Reshaping a nanobody against a phage integrase SAM-like domain

The target was a phage integrase SAM-like domain-containing protein from Faecalibacterium, possibly just one domain of it. Its site spanned several helices and a loop, mixing aromatic and charged side chains with exposed backbone.

Target sequence: MRNRDLRPAARPNPTIQQAFERFQKYNRLKNLSQGSLDFYAAKGRSFFRFLGDTEQPIHTITEETVEDYIFYMKDQKLHDTTINTNLRMVRAFCTGVWKKAIWKSIRSD

Starting nanobody: EVQLQASGGGLVQAGGSLRLSCAASGSTSDIFQMAWYRQSPGKERELVAKSVDSYPKYADSVKGRFTISNDAAKNTVDLQMNSLKPEDTAVYYCNAVGYDPSAPVYRNKSVWGQGTQVTVSS

The predicted pose of the binder on its target:
Amino acid sequence: MRNRDLRPAARPNPTIQQAFERFQKYNRLKNLSQGSLDFYAAKGRSFFRFLGDTEQPIHTITEETVEDYIFYMKDQKLHDTTINTNLRMVRAFCTGVWKKAIWKSIRSD
Amino acid sequence: EVQLQASGGGLVQAGGSLRLSCAASGSTSDIFQMAWYRQSPGKERELVAKSVDSYPKYADSVKGRFTISNDAAKNTVDLQMNSLKPEDTAVYYCNAVGYDPSAPVYRNKSVWGQGTQVTVSS
Repeated sequence: MRNRDLRPAARPNPTIQQAFERFQKYNRLKNLSQGSLDFYAAKGRSFFRFLGDTEQPIHTITEETVEDYIFYMKDQKLHDTTINTNLRMVRAFCTGVWKKAIWKSIRSD
Repeated sequence: EVQLQASGGGLVQAGGSLRLSCAASGSTSDIFQMAWYRQSPGKERELVAKSVDSYPKYADSVKGRFTISNDAAKNTVDLQMNSLKPEDTAVYYCNAVGYDPSAPVYRNKSVWGQGTQVTVSS
């Protein structure tokens, strides 16, 4: 009623770009270090290069998208350590701003 | 500063083939991805195929029937569409993605072509 009457309205479909900007704003509000913010920016750049048009709605990122990102990175011969680090950013992004269900359904390997 | 010219659409009978072509001109040096999308009335625009650093990605509905090929020297991307079905009927859009020099490094600049109608009759 009081707090429950303030239930969030159904959100418009934010773009991938908008979701990432919100993610970084939230991280700054949580007092993450500048090093952590820079890490997410650098790894976000890598993911966005793969995604392409980041003005598309965030819901276009699916379990298949992340699986394809893994295959893409392996095709590019990236070292396993780099792949894992990139996926850590993707996991944090999906969990921190969007629903973590996408990440729980993804098989690493 | 980047312009895309798409061609090759039209009317074709089910089971037939079409080849879409898209050429990028202008300030093309920052382009690192080219793609084809499509949109049917009342639906969201969807990815059909893209090429990122020579890695191709296809929508499930077109795998085995469509082939994306790009020529980086000519800044062109083609979509060979075989075994066409009525459900492939849509406006097809060429897309190019590059870095935006005026924005944070995680922001891409996306450019879209004018669209070309593909109609597959049964």

All structures and binding effects here were predicted rather than measured, and experiments might disagree. Numbering is sequential along each chain, without an antibody scheme. Every change was to the nanobody, and each round was built on and compared with the current lead.

Round 1 combined V52D in CDR2, where valine lay against target Y72, with R107H in CDR3, where arginine touched target Q17. The pair was predicted to bind far worse. No reliable binding pose emerged, perhaps because aspartate brought charge into a hydrophobic contact.

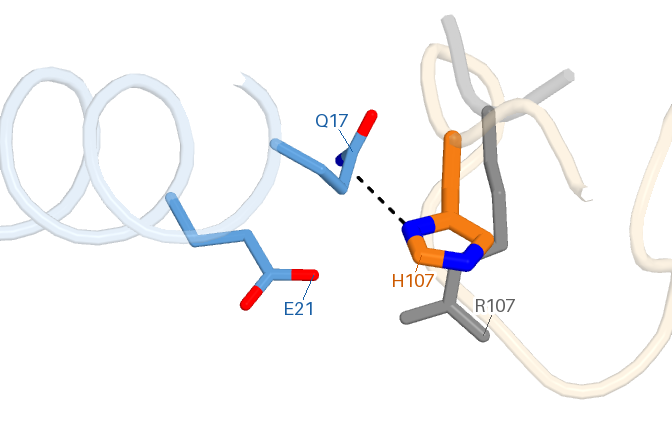
R107H near target Q17 and E21, with the old side chain gray, the new one orange and target residues blue. Throughout, dashed lines are the polar contacts of just the one model drawn; the text goes by what most predictions agree on, which may be fewer bonds.

Round 2 tried Y55F in CDR2, which rested on target F71, Y72 and D75, and V97L in CDR3, beside target G52. This was expected to reduce affinity. Those contacts survived and F55 added target F50, but nanobody Q33 and Y99 lost hydrogen bonds, possibly outweighing the added packing.

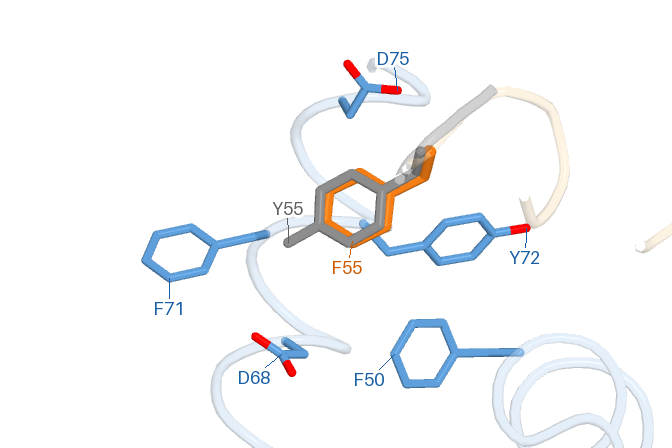
Y55F beside target F50, D68, F71, Y72 and D75.

Round 3 made V52W, against target Y72, and N108D in CDR3, where asparagine hydrogen-bonded to the backbone of target F48 and G52. Predicted binding was much worse, with no dependable pose. Tryptophan may have been too bulky, and aspartate lacks asparagine's side-chain hydrogen-bond donor.

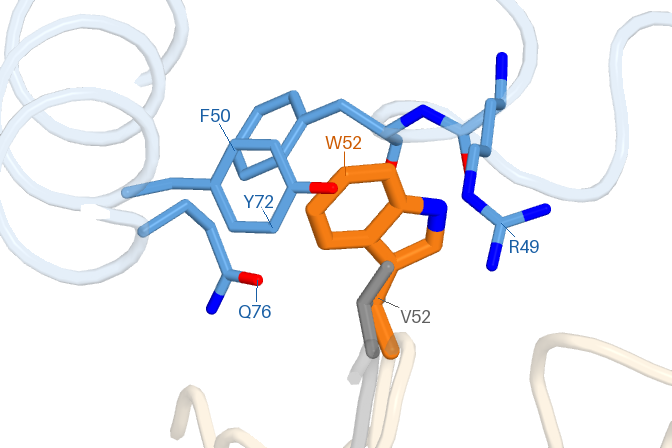
V52W overlaid on the earlier pose, near target R49, F50, Y72 and Q76.

Round 4 changed two CDR3 tyrosines through Y99F and Y106R. The first had hydrogen-bonded to target R49, and the second covered target Q17, F20, E21 and F48. The variant was inferior by the score. F99 made no lasting contact, while R106 sat against target R45, where like charges probably repelled.

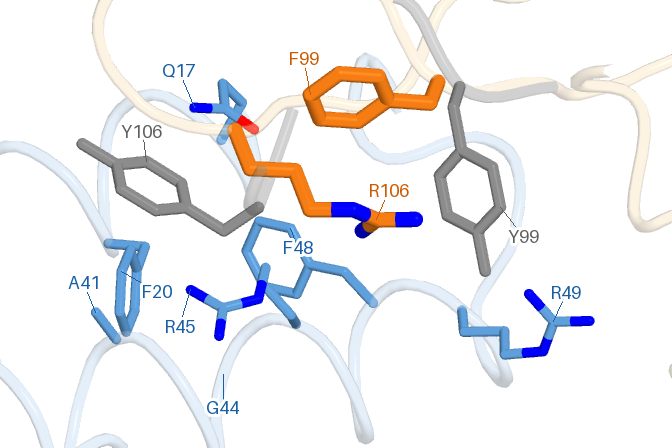
Y106R and Y99F with target Q17, F20, R45, F48 and R49.

Round 5 paired K50M in CDR2, where lysine hydrogen-bonded to the backbone of target F50 and L51, with Y55H, against target F71, Y72 and D75. These were predicted to impair binding severely. No convincing pose formed. Methionine cannot donate lysine's bonds and histidine offers less packing surface, so either could have contributed.

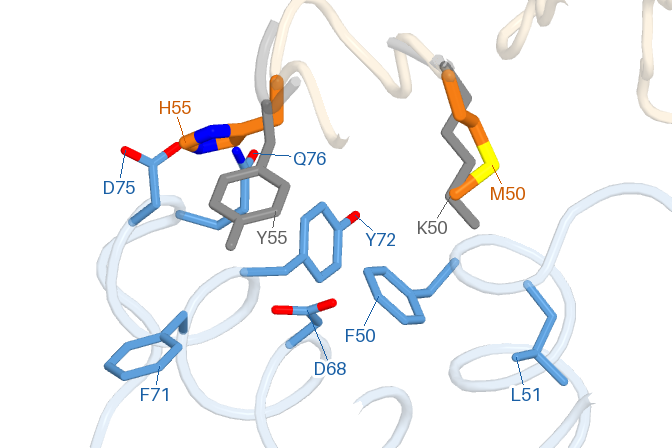
Y55H and K50M overlaid on the earlier pose, near target F50, L51, F71 and Y72.

Round 6 introduced K50I at that target backbone, Y55R at the target's Y72 helix and V97Y beside target G52. Affinity was expected to fall sharply. The pose was too uncertain for contacts to explain why.

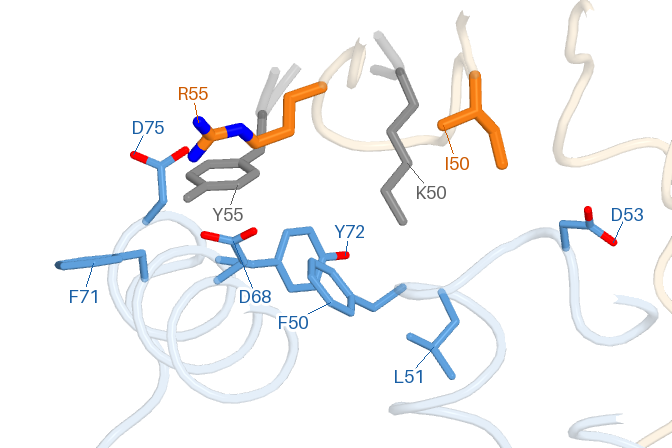
Y55R and K50I near target F50, L51, F71, Y72 and D75.

Round 7 combined Y55A, facing target F71, Y72 and D75, with S110K in CDR3, where serine grazed target D53. The result was far inferior by the score and could not be placed reliably. Losing the aromatic ring was a plausible cause.

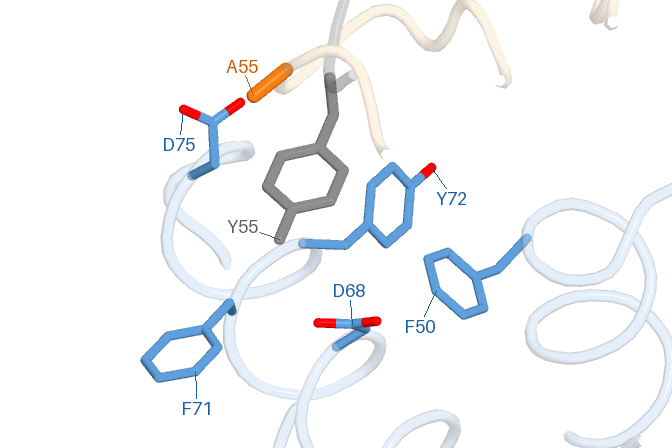
Y55A overlaid on the earlier pose, near target F71, Y72 and D75.

Round 8, still from the starting design, made K50L and V97N. The lysine had bonded to the backbone of target F50 and L51, and the valine touched target G52. This pair was predicted to bind better and became the current lead. L50 only brushed its neighbors and N97 stayed against target G52, but nanobody V52 and Y55 both gained packing on target F50. That may have offset the loss of lysine's bonds and of Y99's bond to target R49.

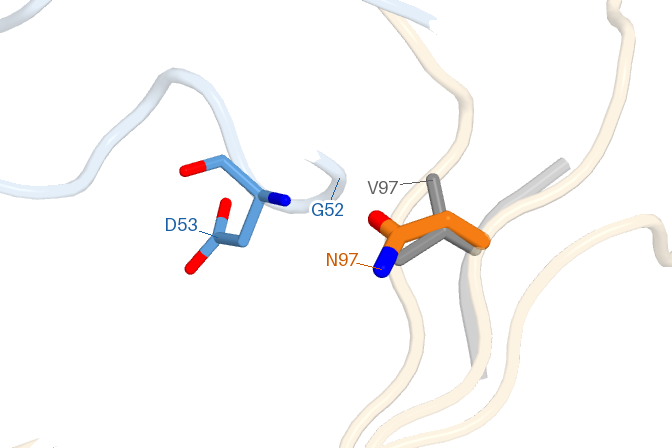
V97N beside target G52 and D53.

Round 9 tried F32W in CDR1, against target R49, with Y106H, then against target F20 and F48, and R107P, against target Q17. The trio was expected to reduce affinity greatly. No trustworthy pose remained, perhaps because proline distorted CDR3 or the new rings fitted poorly.

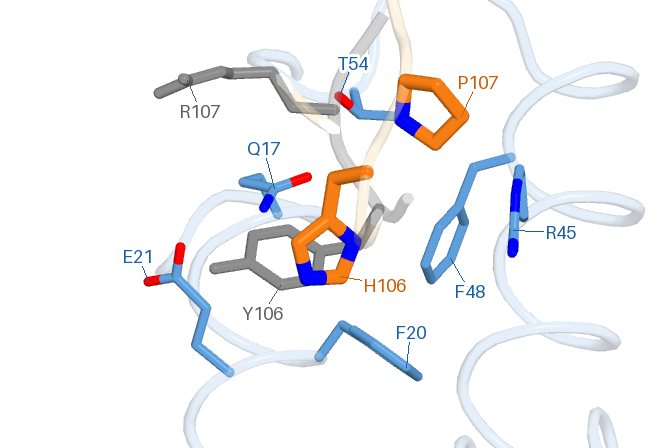
Y106H and R107P near target Q17, F20, E21 and F48.

Round 10 made L50K, Y55W and Y106F. The leucine had skimmed target F50 and L51, Y55 lay on target F50, F71, Y72 and D75, and Y106 touched target F20 and F48. The changes were predicted to improve binding, and all three joined N97 in the current lead.

K50 regained its bond to the backbone of target F50, and W55 added target D68. F106 extended onto target A41, G44 and R45 and made a backbone hydrogen bond with target Q17. Nanobody K57 and R107 gained salt bridges to target E64 and E21, respectively, and nanobody Y37 bonded to target Q56. Broader aromatic packing and these polar links probably shared the credit.

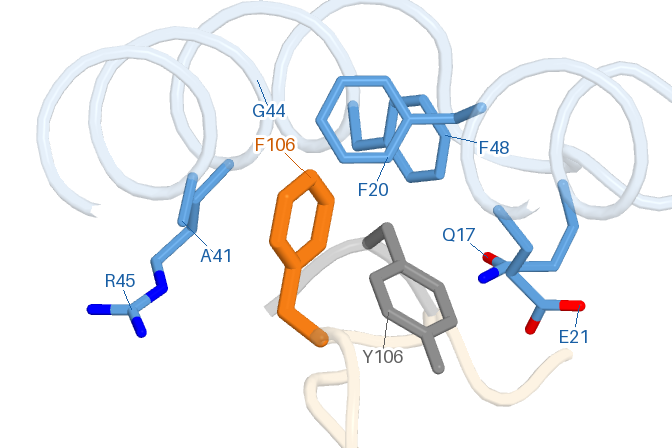
Y106F among target Q17, F20, A41, G44, R45 and F48.

Round 11 brought Q33L in CDR1, Y99S and S110A. The glutamine had bonded to the backbone of target R49 and F50, the tyrosine leaned on target R45, and the serine bonded to target D53. Binding was predicted to worsen. L33 made only glancing contact, S99 and A110 held nothing steadily, and F106 lost some contacts, suggesting several losses added up.

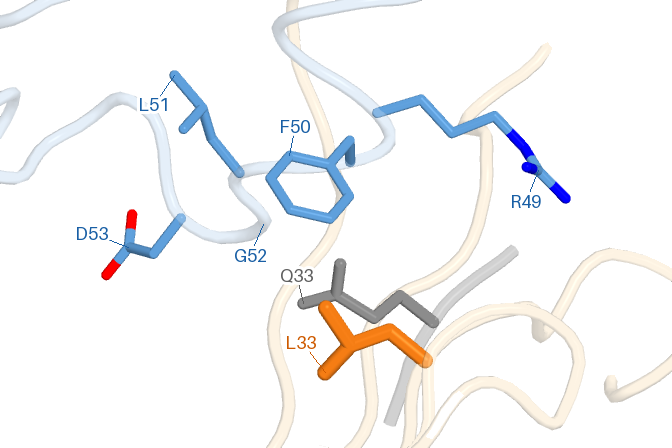
Q33L beside target R49, F50, L51 and G52.

Round 12 made D53T in CDR2, Y99V and S110A. Nanobody D53 had formed a salt bridge with target R49, a hydrogen bond with target Y72 and a backbone bond with target Q76. Y99 and S110 met target R45 and the target's own D53. The variant was predicted to bind far worse. Its pose was unresolved, with the missing negative charge a likely contributor.

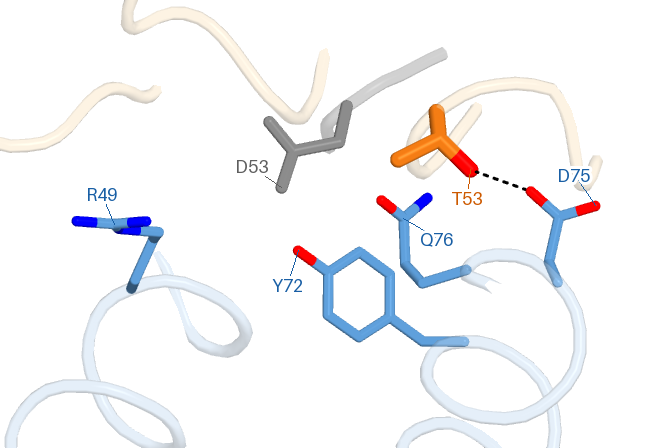
Nanobody D53T near target R49, Y72, D75 and Q76.

Round 13 paired D53Y, at the salt bridge to target R49, with N108R, where asparagine held the backbone of target F48 and G52. This was much inferior by the score, without a credible pose. Larger residues may have disrupted both sets of close polar contacts.

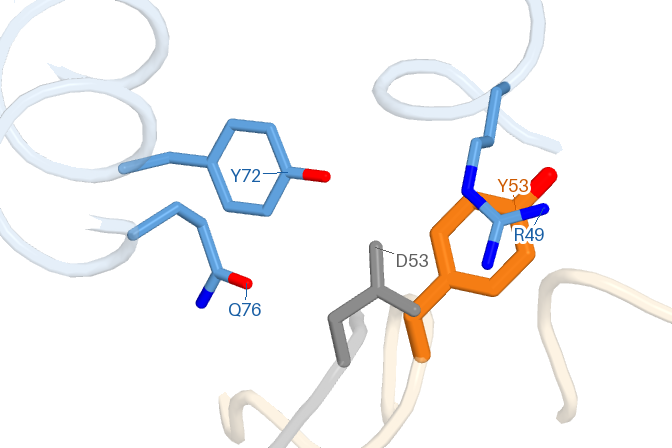
Nanobody D53Y overlaid on the earlier pose, near target R49, Y72 and Q76.

Round 14 combined Q33L, at the backbone of target R49 and F50, with F106W, whose old ring covered target F20, A41, G44, R45 and F48. The pair was expected to enhance affinity and was carried into the current lead. W106 kept that packing and spread onto target Q17 and E21, while L33 traded hydrogen bonds for contact with target G52. In the nanobody framework, E44 gained a bond to target H59 as Y37 lost its bond. The larger ring plausibly filled its patch better, though neither change was tested alone.

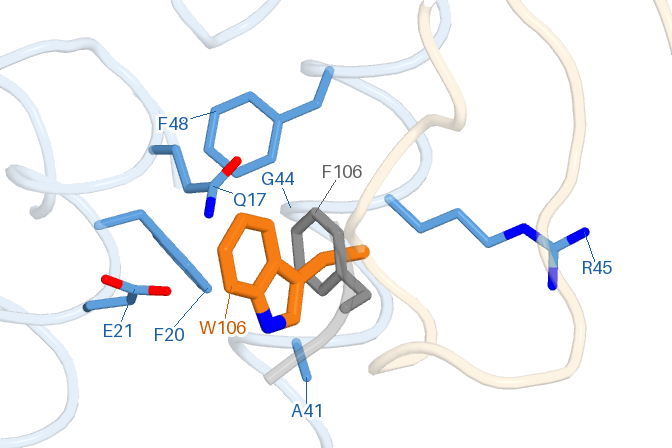
F106W among target Q17, F20, E21, A41, G44, R45 and F48.

Round 15 tried V52M, against target F50 and Y72, V105L in CDR3, against target A41 and R45, and R107K, where arginine touched target Q17 and paired with target E21. These were predicted to impair binding greatly. M52 added target R49, but L105 lost target A41, K107 lacked the salt bridge, and nanobody L33 and W106 lost packing. Longer replacements for the valines may have shifted the fit.

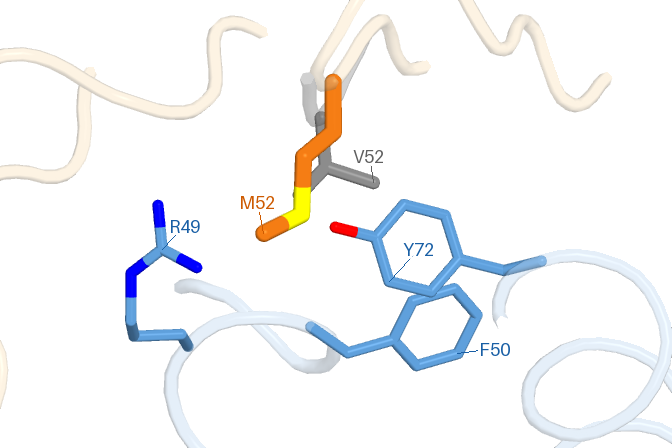
V52M beside target R49, F50 and Y72.

Round 16 made W106V, on the broad patch around target F20 and F48, and N108M, at the backbone of target F48 and G52. The variant was predicted to bind worse. V106 made a backbone bond with target Q17 but packed only against target R45 and F48, while M108 swapped hydrogen bonds for packing. Reduced coverage and those missing bonds probably both mattered.

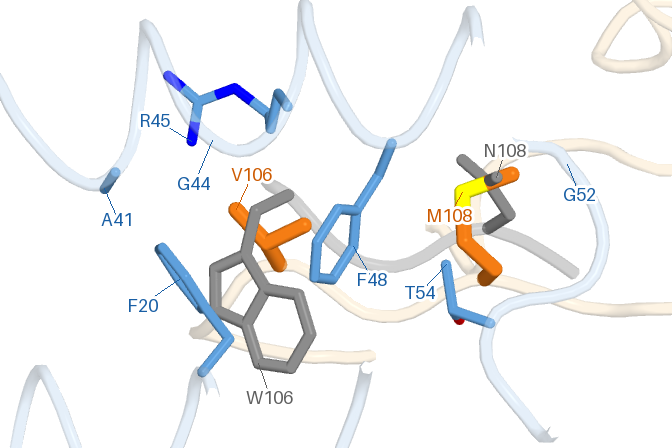
W106V and N108M near target F20, R45, F48, G52 and T54.

The best design came from round 14. Carrying Q33L, Y55W, V97N and Y106W, it had a confidently modelled interface and was predicted to bind far better than the start.

Final nanobody: EVQLQASGGGLVQAGGSLRLSCAASGSTSDIFLMAWYRQSPGKERELVAKSVDSWPKYADSVKGRFTISNDAAKNTVDLQMNSLKPEDTAVYYCNANGYDPSAPVWRNKSVWGQGTQVTVSS

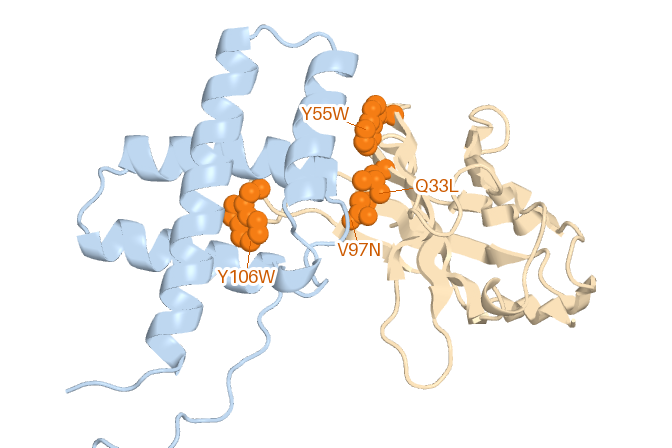
The final complex, with the target pale blue, the nanobody pale orange and changed side chains as orange spheres.

For this target, the predictions favored two large aromatic side chains on the nanobody: W55 against target F50 and the Y72 helix, and W106 across the target's F20 and F48 patch. Around them, they favored complementary charges, with nanobody D53 facing target R49, K57 facing target E64 and D68, and R107 facing target E21. Nanobody K50, N97 and N108 supplied hydrogen bonds to exposed target backbone, although leucine at 50 also appeared in an improved design.

Because changes always came in groups, the warnings are tentative. The predictions favored keeping a compact valine at nanobody position 52 and tyrosine at 99, and avoiding charge or bulk at 52, small or basic residues at 55 and 106, and replacement of the aspartate at 53 or the asparagine at 108.